# Fitting a helical minibinder to the loops of gp16

How does a pair of helices get a grip on a surface made mostly of loops? This site on the Mu-like prophage protein gp16, from Ruminococcus, mixes greasy side chains with glutamines, positive charges and exposed backbone. A binder has to cover the nonpolar parts while compensating any polar group that it cuts off from water.

The target sequence: MTTISTSQISRIYAAARDLGMSTKGDGDDLHALVYAVTGKDSIRQLTAAEAREVIRELDKRSAPPDANRRKPAPDPSVYPPGQMTPSQINKCWRLIYSVCESDPSEVPPADRLAGAAERFVGQRPNMMAKNPFRFFTQEQGSQLIESLKRLEYSAEVKKLKRDRKG

The starting design, a 69-residue minibinder: MSRRERRARAIRRASMRANREAMRLERELAAERGGGRPTPEDVDELLDLLAPFEQRFRRAIERAFRRYP

Folding the sequences together gives this model.
């Protein structure tokens, strides 16, 4: 059983404030929600699992009001115009793994991809995050893909030369 | 300068700003942690804290398309 973390506490209060909920005083909106979800009236005494349930509930309420009614039909392959798309992200990973296969290196694929983005786009993705490219644009994604295609071609040429040398 | 070019410029500026803010937050959390290796829970909480920056980035994109259709 893991107790609530400081980051989870901060997340709860930030989400509540974004919703306009009162967070101070007897019977405030936040503690009422916490009690309804967990049966506890102290946020600091929540387990990590209970905190995740509270955060999930707050996130449901803080979703854009149009999320279910006015949002275009959700399509995993379609993002709002301008954001780097899941298809572009997947393409980048496929290309960098292809480069690593054809031109092996001791540098891990994630580090090679991050370095390529920094060099060719001027912006380094946060590879610790689940989606490192969450703040990239579709235009930056296109630039990165084209640069990775050139790297892949160069890696394939190197492989052919090595194979000929025997 | 065309509307398409103004739109792309606005979106790129929003991307760069959001990415810098996200990297600053990660550095602050790493310092708070004392520089140790993050746990999977630490990573999940970073992602939760990044959500407001992600919303702002998406709204900036929407605004750019509205302003420069």

None of these binders has been made or assayed, so every structure and binding effect is a prediction. Each round makes one mutation in the working design, the best binder so far.

## Along the target's long loop

What does leucine in place of Met23 do in the binder's first helix, where the methionine rests against target Asn126? It is predicted to strengthen binding and enters the working design. Leucine keeps that contact and also reaches target Arg124, so its branched, less flexible side chain may fit this stretch of loop better.

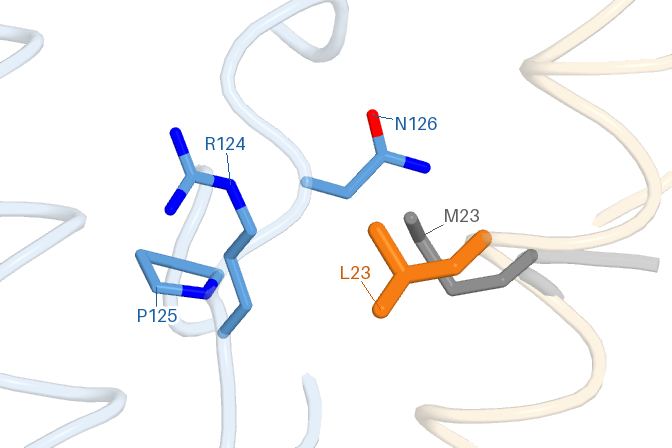
Leucine (orange) in place of Met23 (gray), with target Arg124, Pro125 and Asn126 in blue. These views use one predicted model apiece and draw its polar contacts as dashes; the text counts only contacts that most of the models share.

How about histidine in place of Glu54, a second-helix residue that forms a salt bridge with target Arg134 and lies against target Phe135? The calculation strongly disfavors it, and the model cannot settle on a bound arrangement. Histidine is usually neutral, which makes the lost charge pairing a likely cause.

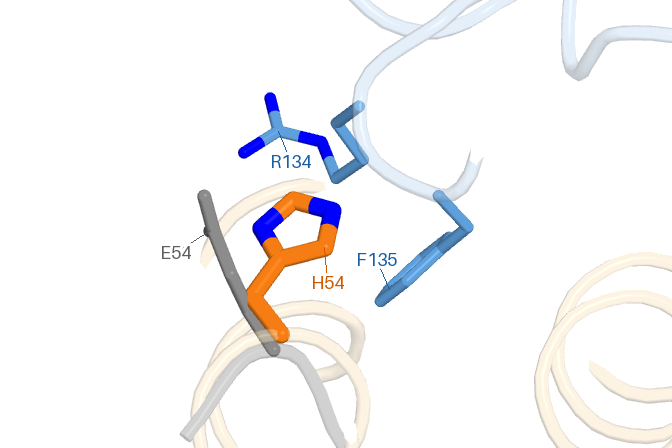
Histidine in place of Glu54, laid onto the earlier pose beside target Arg134 and Phe135.

Binder Met16 only grazes target Gln123 and Gln140, so what follows from arginine in place of Met16? Predicted binding stays about level, and methionine remains. Arginine merely brushes target Val121 and Gln123, suggesting a peripheral position. Elsewhere, binder Leu29 meets target Met128 without evident benefit.

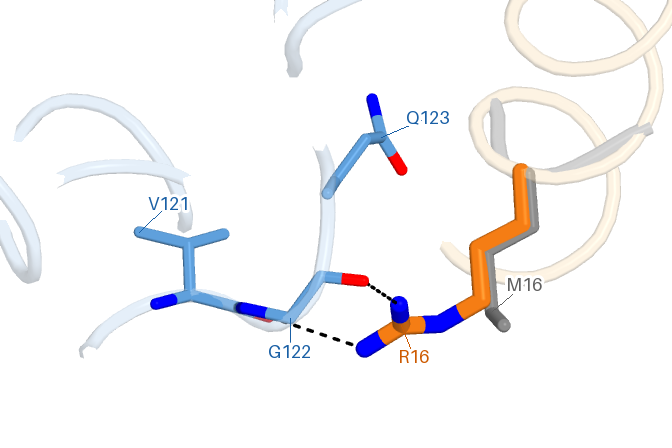
Arginine in place of Met16, near target Val121, Gly122 and Gln123.

## Around target Gln83 and Phe135

What happens with tyrosine in place of Phe57, whose ring sits against target Gln83 and Phe135? By the model, this variant is far less likely to bind. Tyrosine still touches Phe135, and it forms hydrogen bonds to Gln83 and the backbone of target Phe136, so the contacts alone do not explain the loss. Those bonds may fail to repay the cost of removing a hydroxyl from water and making room for it.

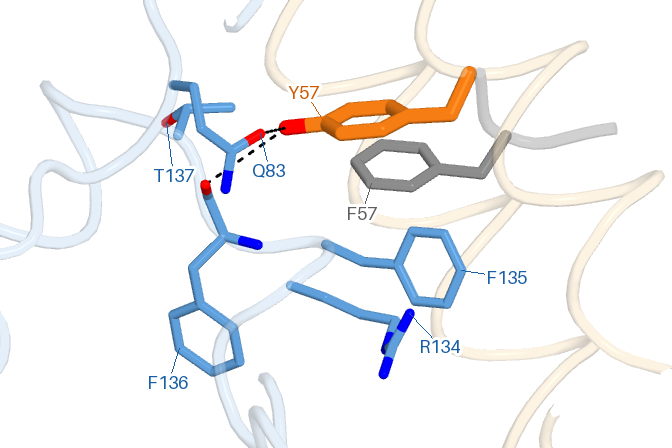
Tyrosine in place of Phe57, with target Gln83, Phe135 and Phe136.

Next door, how does aspartate in place of Arg58 fare, given that the arginine hardly reaches target Gln83? The calculation favors it, and the mutation is carried forward. The binder shifts its pose, with aspartate hydrogen-bonding to Gln83 and forming a salt bridge with target Arg134. A negative charge probably suits the neighborhood of that arginine better than another positive one.

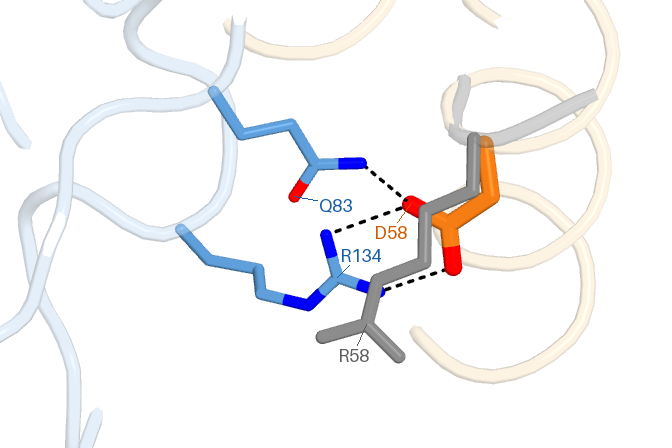
Aspartate in place of Arg58, with target Gln83 and Arg134.

Binder Ser15, on the first helix, hydrogen-bonds to target Gln123, Gln140 and the backbone of Phe135. What comes of glutamine in place of Ser15? It is predicted to weaken binding sharply, and no reliable pose emerges. Glutamine can also make hydrogen bonds, but it is probably too long for the space that serine occupies.

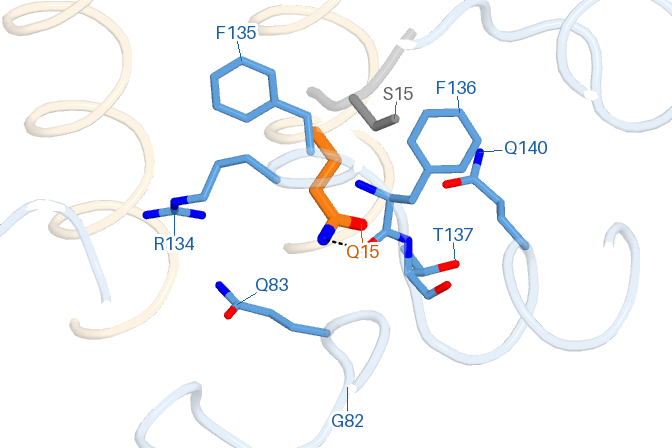
Glutamine in place of Ser15, among target residues including Gln83, Phe135 and Gln140.

## Beside target Met128 and Lys130

What is the effect of alanine in place of Leu47, a second-helix residue that just skims target Lys130 in the working design? The model makes binding far more likely, and alanine is kept. The smaller residue settles against Lys130, while binder Asp42 gains contact with target Met128. Removing bulk may let this end of the helix sit closer to the loop.

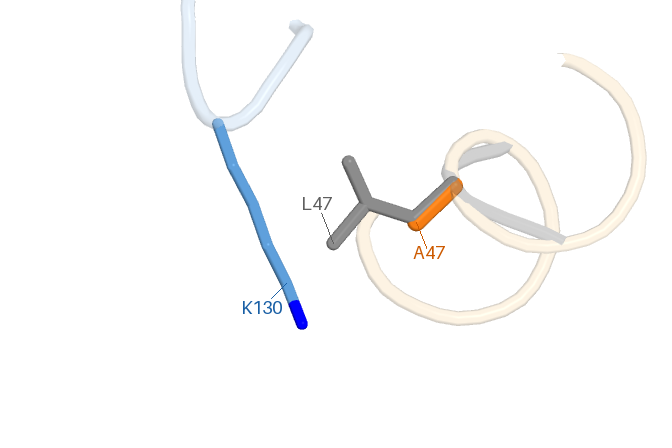
Alanine in place of Leu47, beside target Lys130.

And phenylalanine in place of Leu46, which leans on target Met128 and Ala129? The prediction hardly moves, so leucine stays. The ring keeps both contacts and adds target Asn126, but the pose shifts, parting binder Asp42 from target Met128 and binder Ile61 from target Gln83. Gains and losses may cancel.

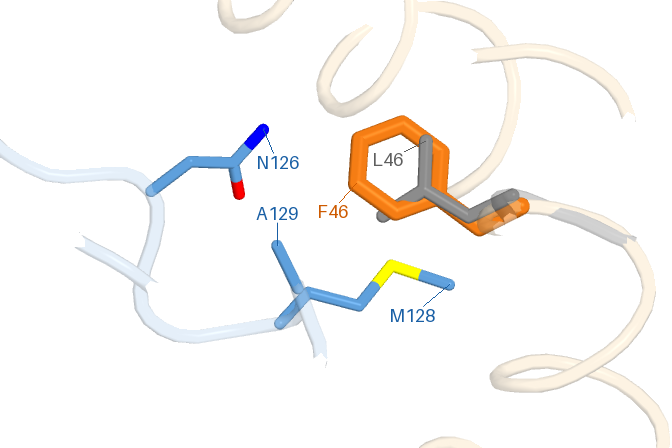
Phenylalanine in place of Leu46, with target Asn126, Met128 and Ala129.

Binder Val43 touches target Lys130, so what does isoleucine in place of Val43 change? The calculation has no real preference, and valine is retained. Isoleucine meets the same lysine, though binder Asp42 and Ala47 lose their contacts with the target. Either branched side chain seems adequate here.

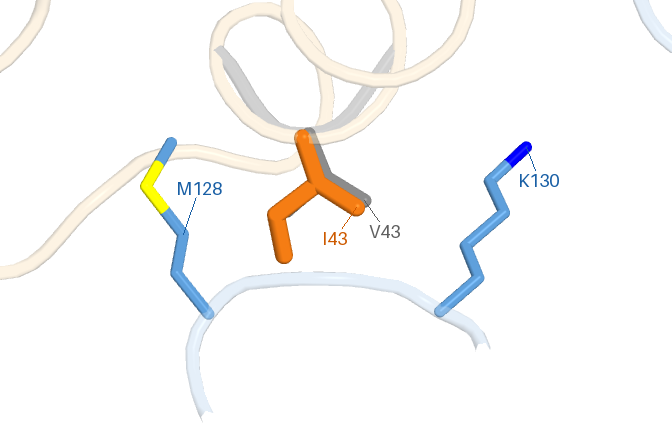
Isoleucine in place of Val43, near target Met128 and Lys130.

## Midway along the helices

What about tryptophan in place of Pro52, a second-helix residue with no lasting target contact? The mutation is heavily disfavored by the calculation, which finds no trustworthy placement for the binder. Direct contacts offer no explanation. Proline often bends a helix, and such a bend might help position the residues that do meet the target.

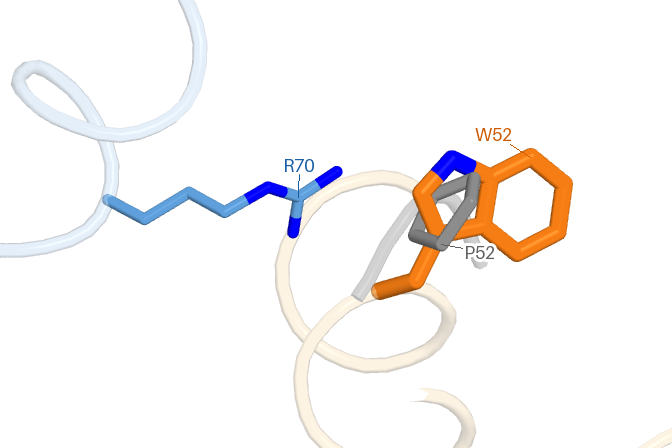
Tryptophan in place of Pro52, laid onto the earlier pose near target Arg70.

On the first helix, Ala22 nestles against target Phe135 while its backbone hydrogen-bonds to target Asn126. How does arginine in place of Ala22 turn out? Predicted binding is much weaker. Arginine touches both residues and bonds to the backbone of target Arg124, and binder Glu26 gains a hydrogen bond to Asn126. However, binder Asn19 loses its own bond to the Arg124 backbone, and binder Leu23 comes away from Arg124 and Asn126. The long side chain appears to displace its neighbors.

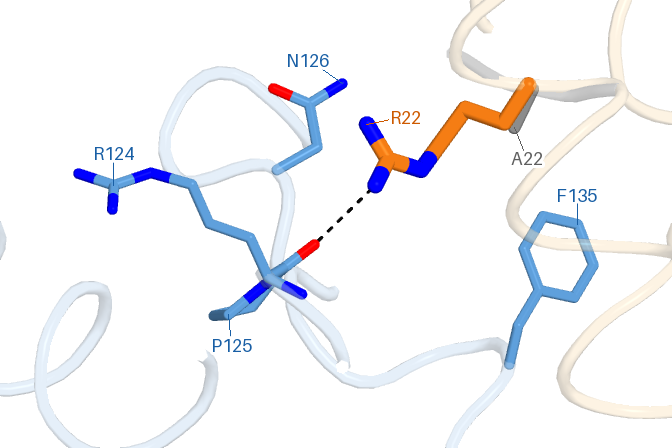
Arginine in place of Ala22, with target Arg124, Asn126 and Phe135.

## Around the second helix

Does tyrosine in place of Arg59 matter, when the arginine has no consistent partner on the target? By the model, binding is about as likely as before, and the working design stands. Tyrosine finds no steady partner either, presumably because this position faces solvent.

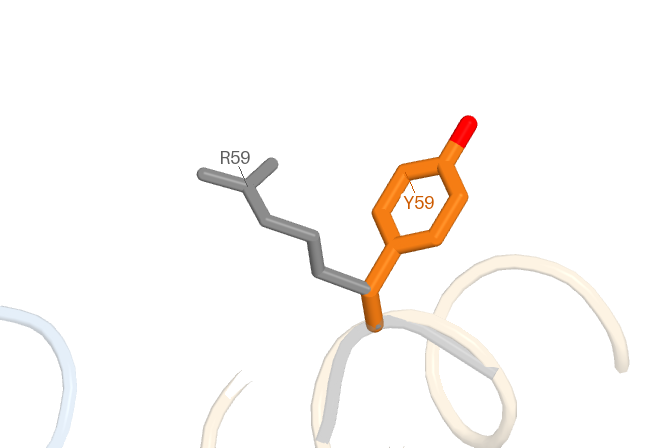
Tyrosine in place of Arg59, with no target residue close enough to draw.

What results from leucine in place of Asp42, which now rests on target Met128? This round is a draw in the calculation, so aspartate stays. Leucine touches the same methionine. A greasy partner might seem a better match, but the contact may be too exposed for that to count.

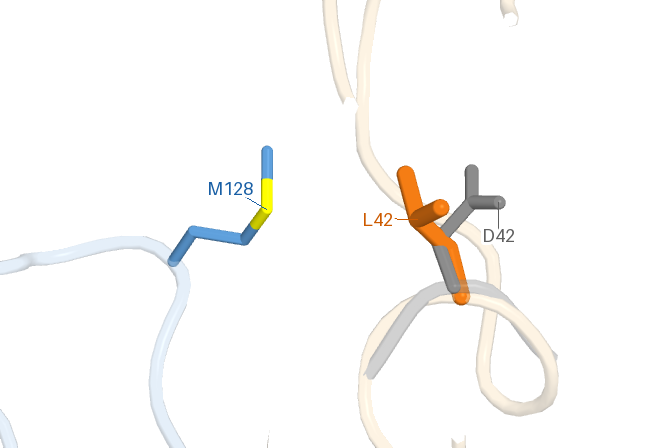
Leucine in place of Asp42, beside target Met128.

How does the binder respond to glycine in place of Ala51, which makes no regular contact with the target? Predicted binding is essentially unchanged, and the mutation is left behind. Glycine has no steady contact either, and its tendency to loosen helices seems to matter little here.

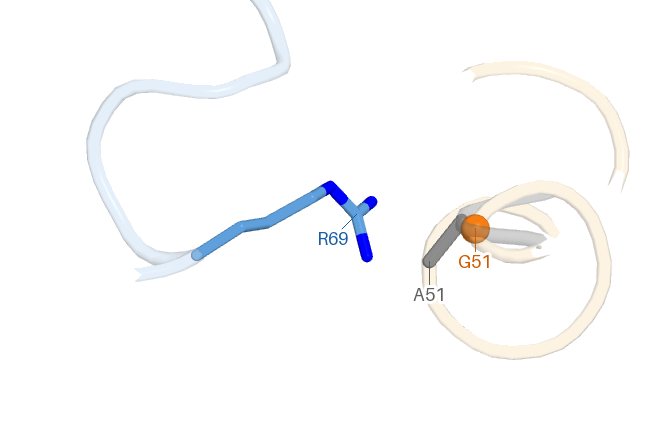
Glycine in place of Ala51, with target Arg69.

What of threonine in place of Arg59, the same unpartnered arginine as before? The calculation neither favors nor disfavors it, so arginine remains. Threonine, like tyrosine, forms no lasting contact, which supports reading this position as tolerant.

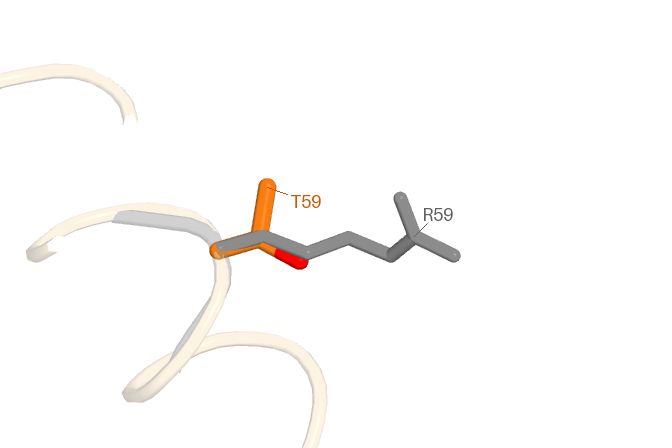
Threonine in place of Arg59, with no target residue near enough to show.

Binder Ile61 lies against target Gln83, so what does glutamine in place of Ile61 bring? It is predicted to weaken binding. Glutamine touches target Gly82 and Gln83 and hydrogen-bonds to Gln83 and to the backbone of target Pro81 and Gly82. At the helix's other end, though, binder Asp42 and Ala47 lose touch with target Met128 and Lys130. The new bonds may tilt the helix, or be worth less than nonpolar packing.

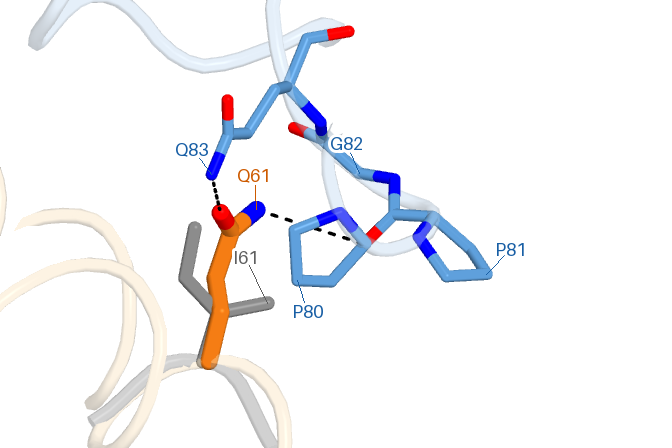
Glutamine in place of Ile61, with target Pro81, Gly82 and Gln83.

## The whole interface

The best design in the series carries leucine in place of Met23, alanine in place of Leu47 and aspartate in place of Arg58. It is predicted to bind far better than the start, and its interface is modelled with confidence.

Its sequence: MSRRERRARAIRRASMRANREALRLERELAAERGGGRPTPEDVDELADLLAPFEQRFDRAIERAFRRYP

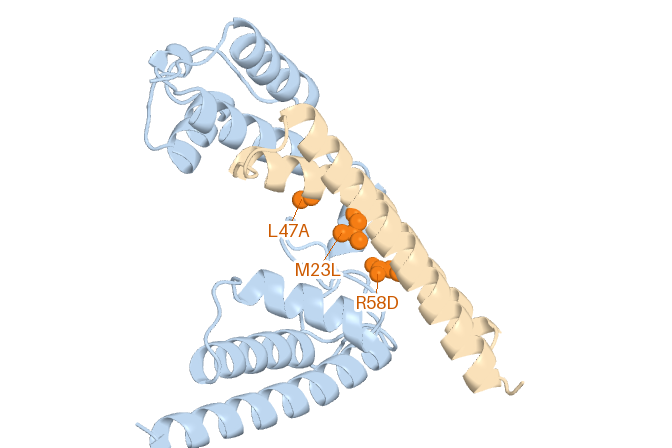
The final complex, with the target pale blue, the binder pale orange and the side chains that differ from the start as orange spheres.

The predictions favor a binder that surrounds target Phe135 with nonpolar groups, including a small alanine at 22 and a plain phenyl ring at 57. They favor a short hydrogen-bonding serine at 15, and acidic residues at 54 and 58 to pair with target Arg134. Farther out on the binder, they prefer leucine at 23, isoleucine at 61 and, above all, a compact alanine at 47 beside target Lys130.

Binder positions 16, 42, 43, 46, 51 and 59 tolerate the mutations tried. The calculations argue against long side chains at 15 or 22, losing the acid at 54, and exchanging Pro52 for tryptophan. They also disfavor the added polar groups tried at 57 and 61, even though those groups find hydrogen-bond partners on the target.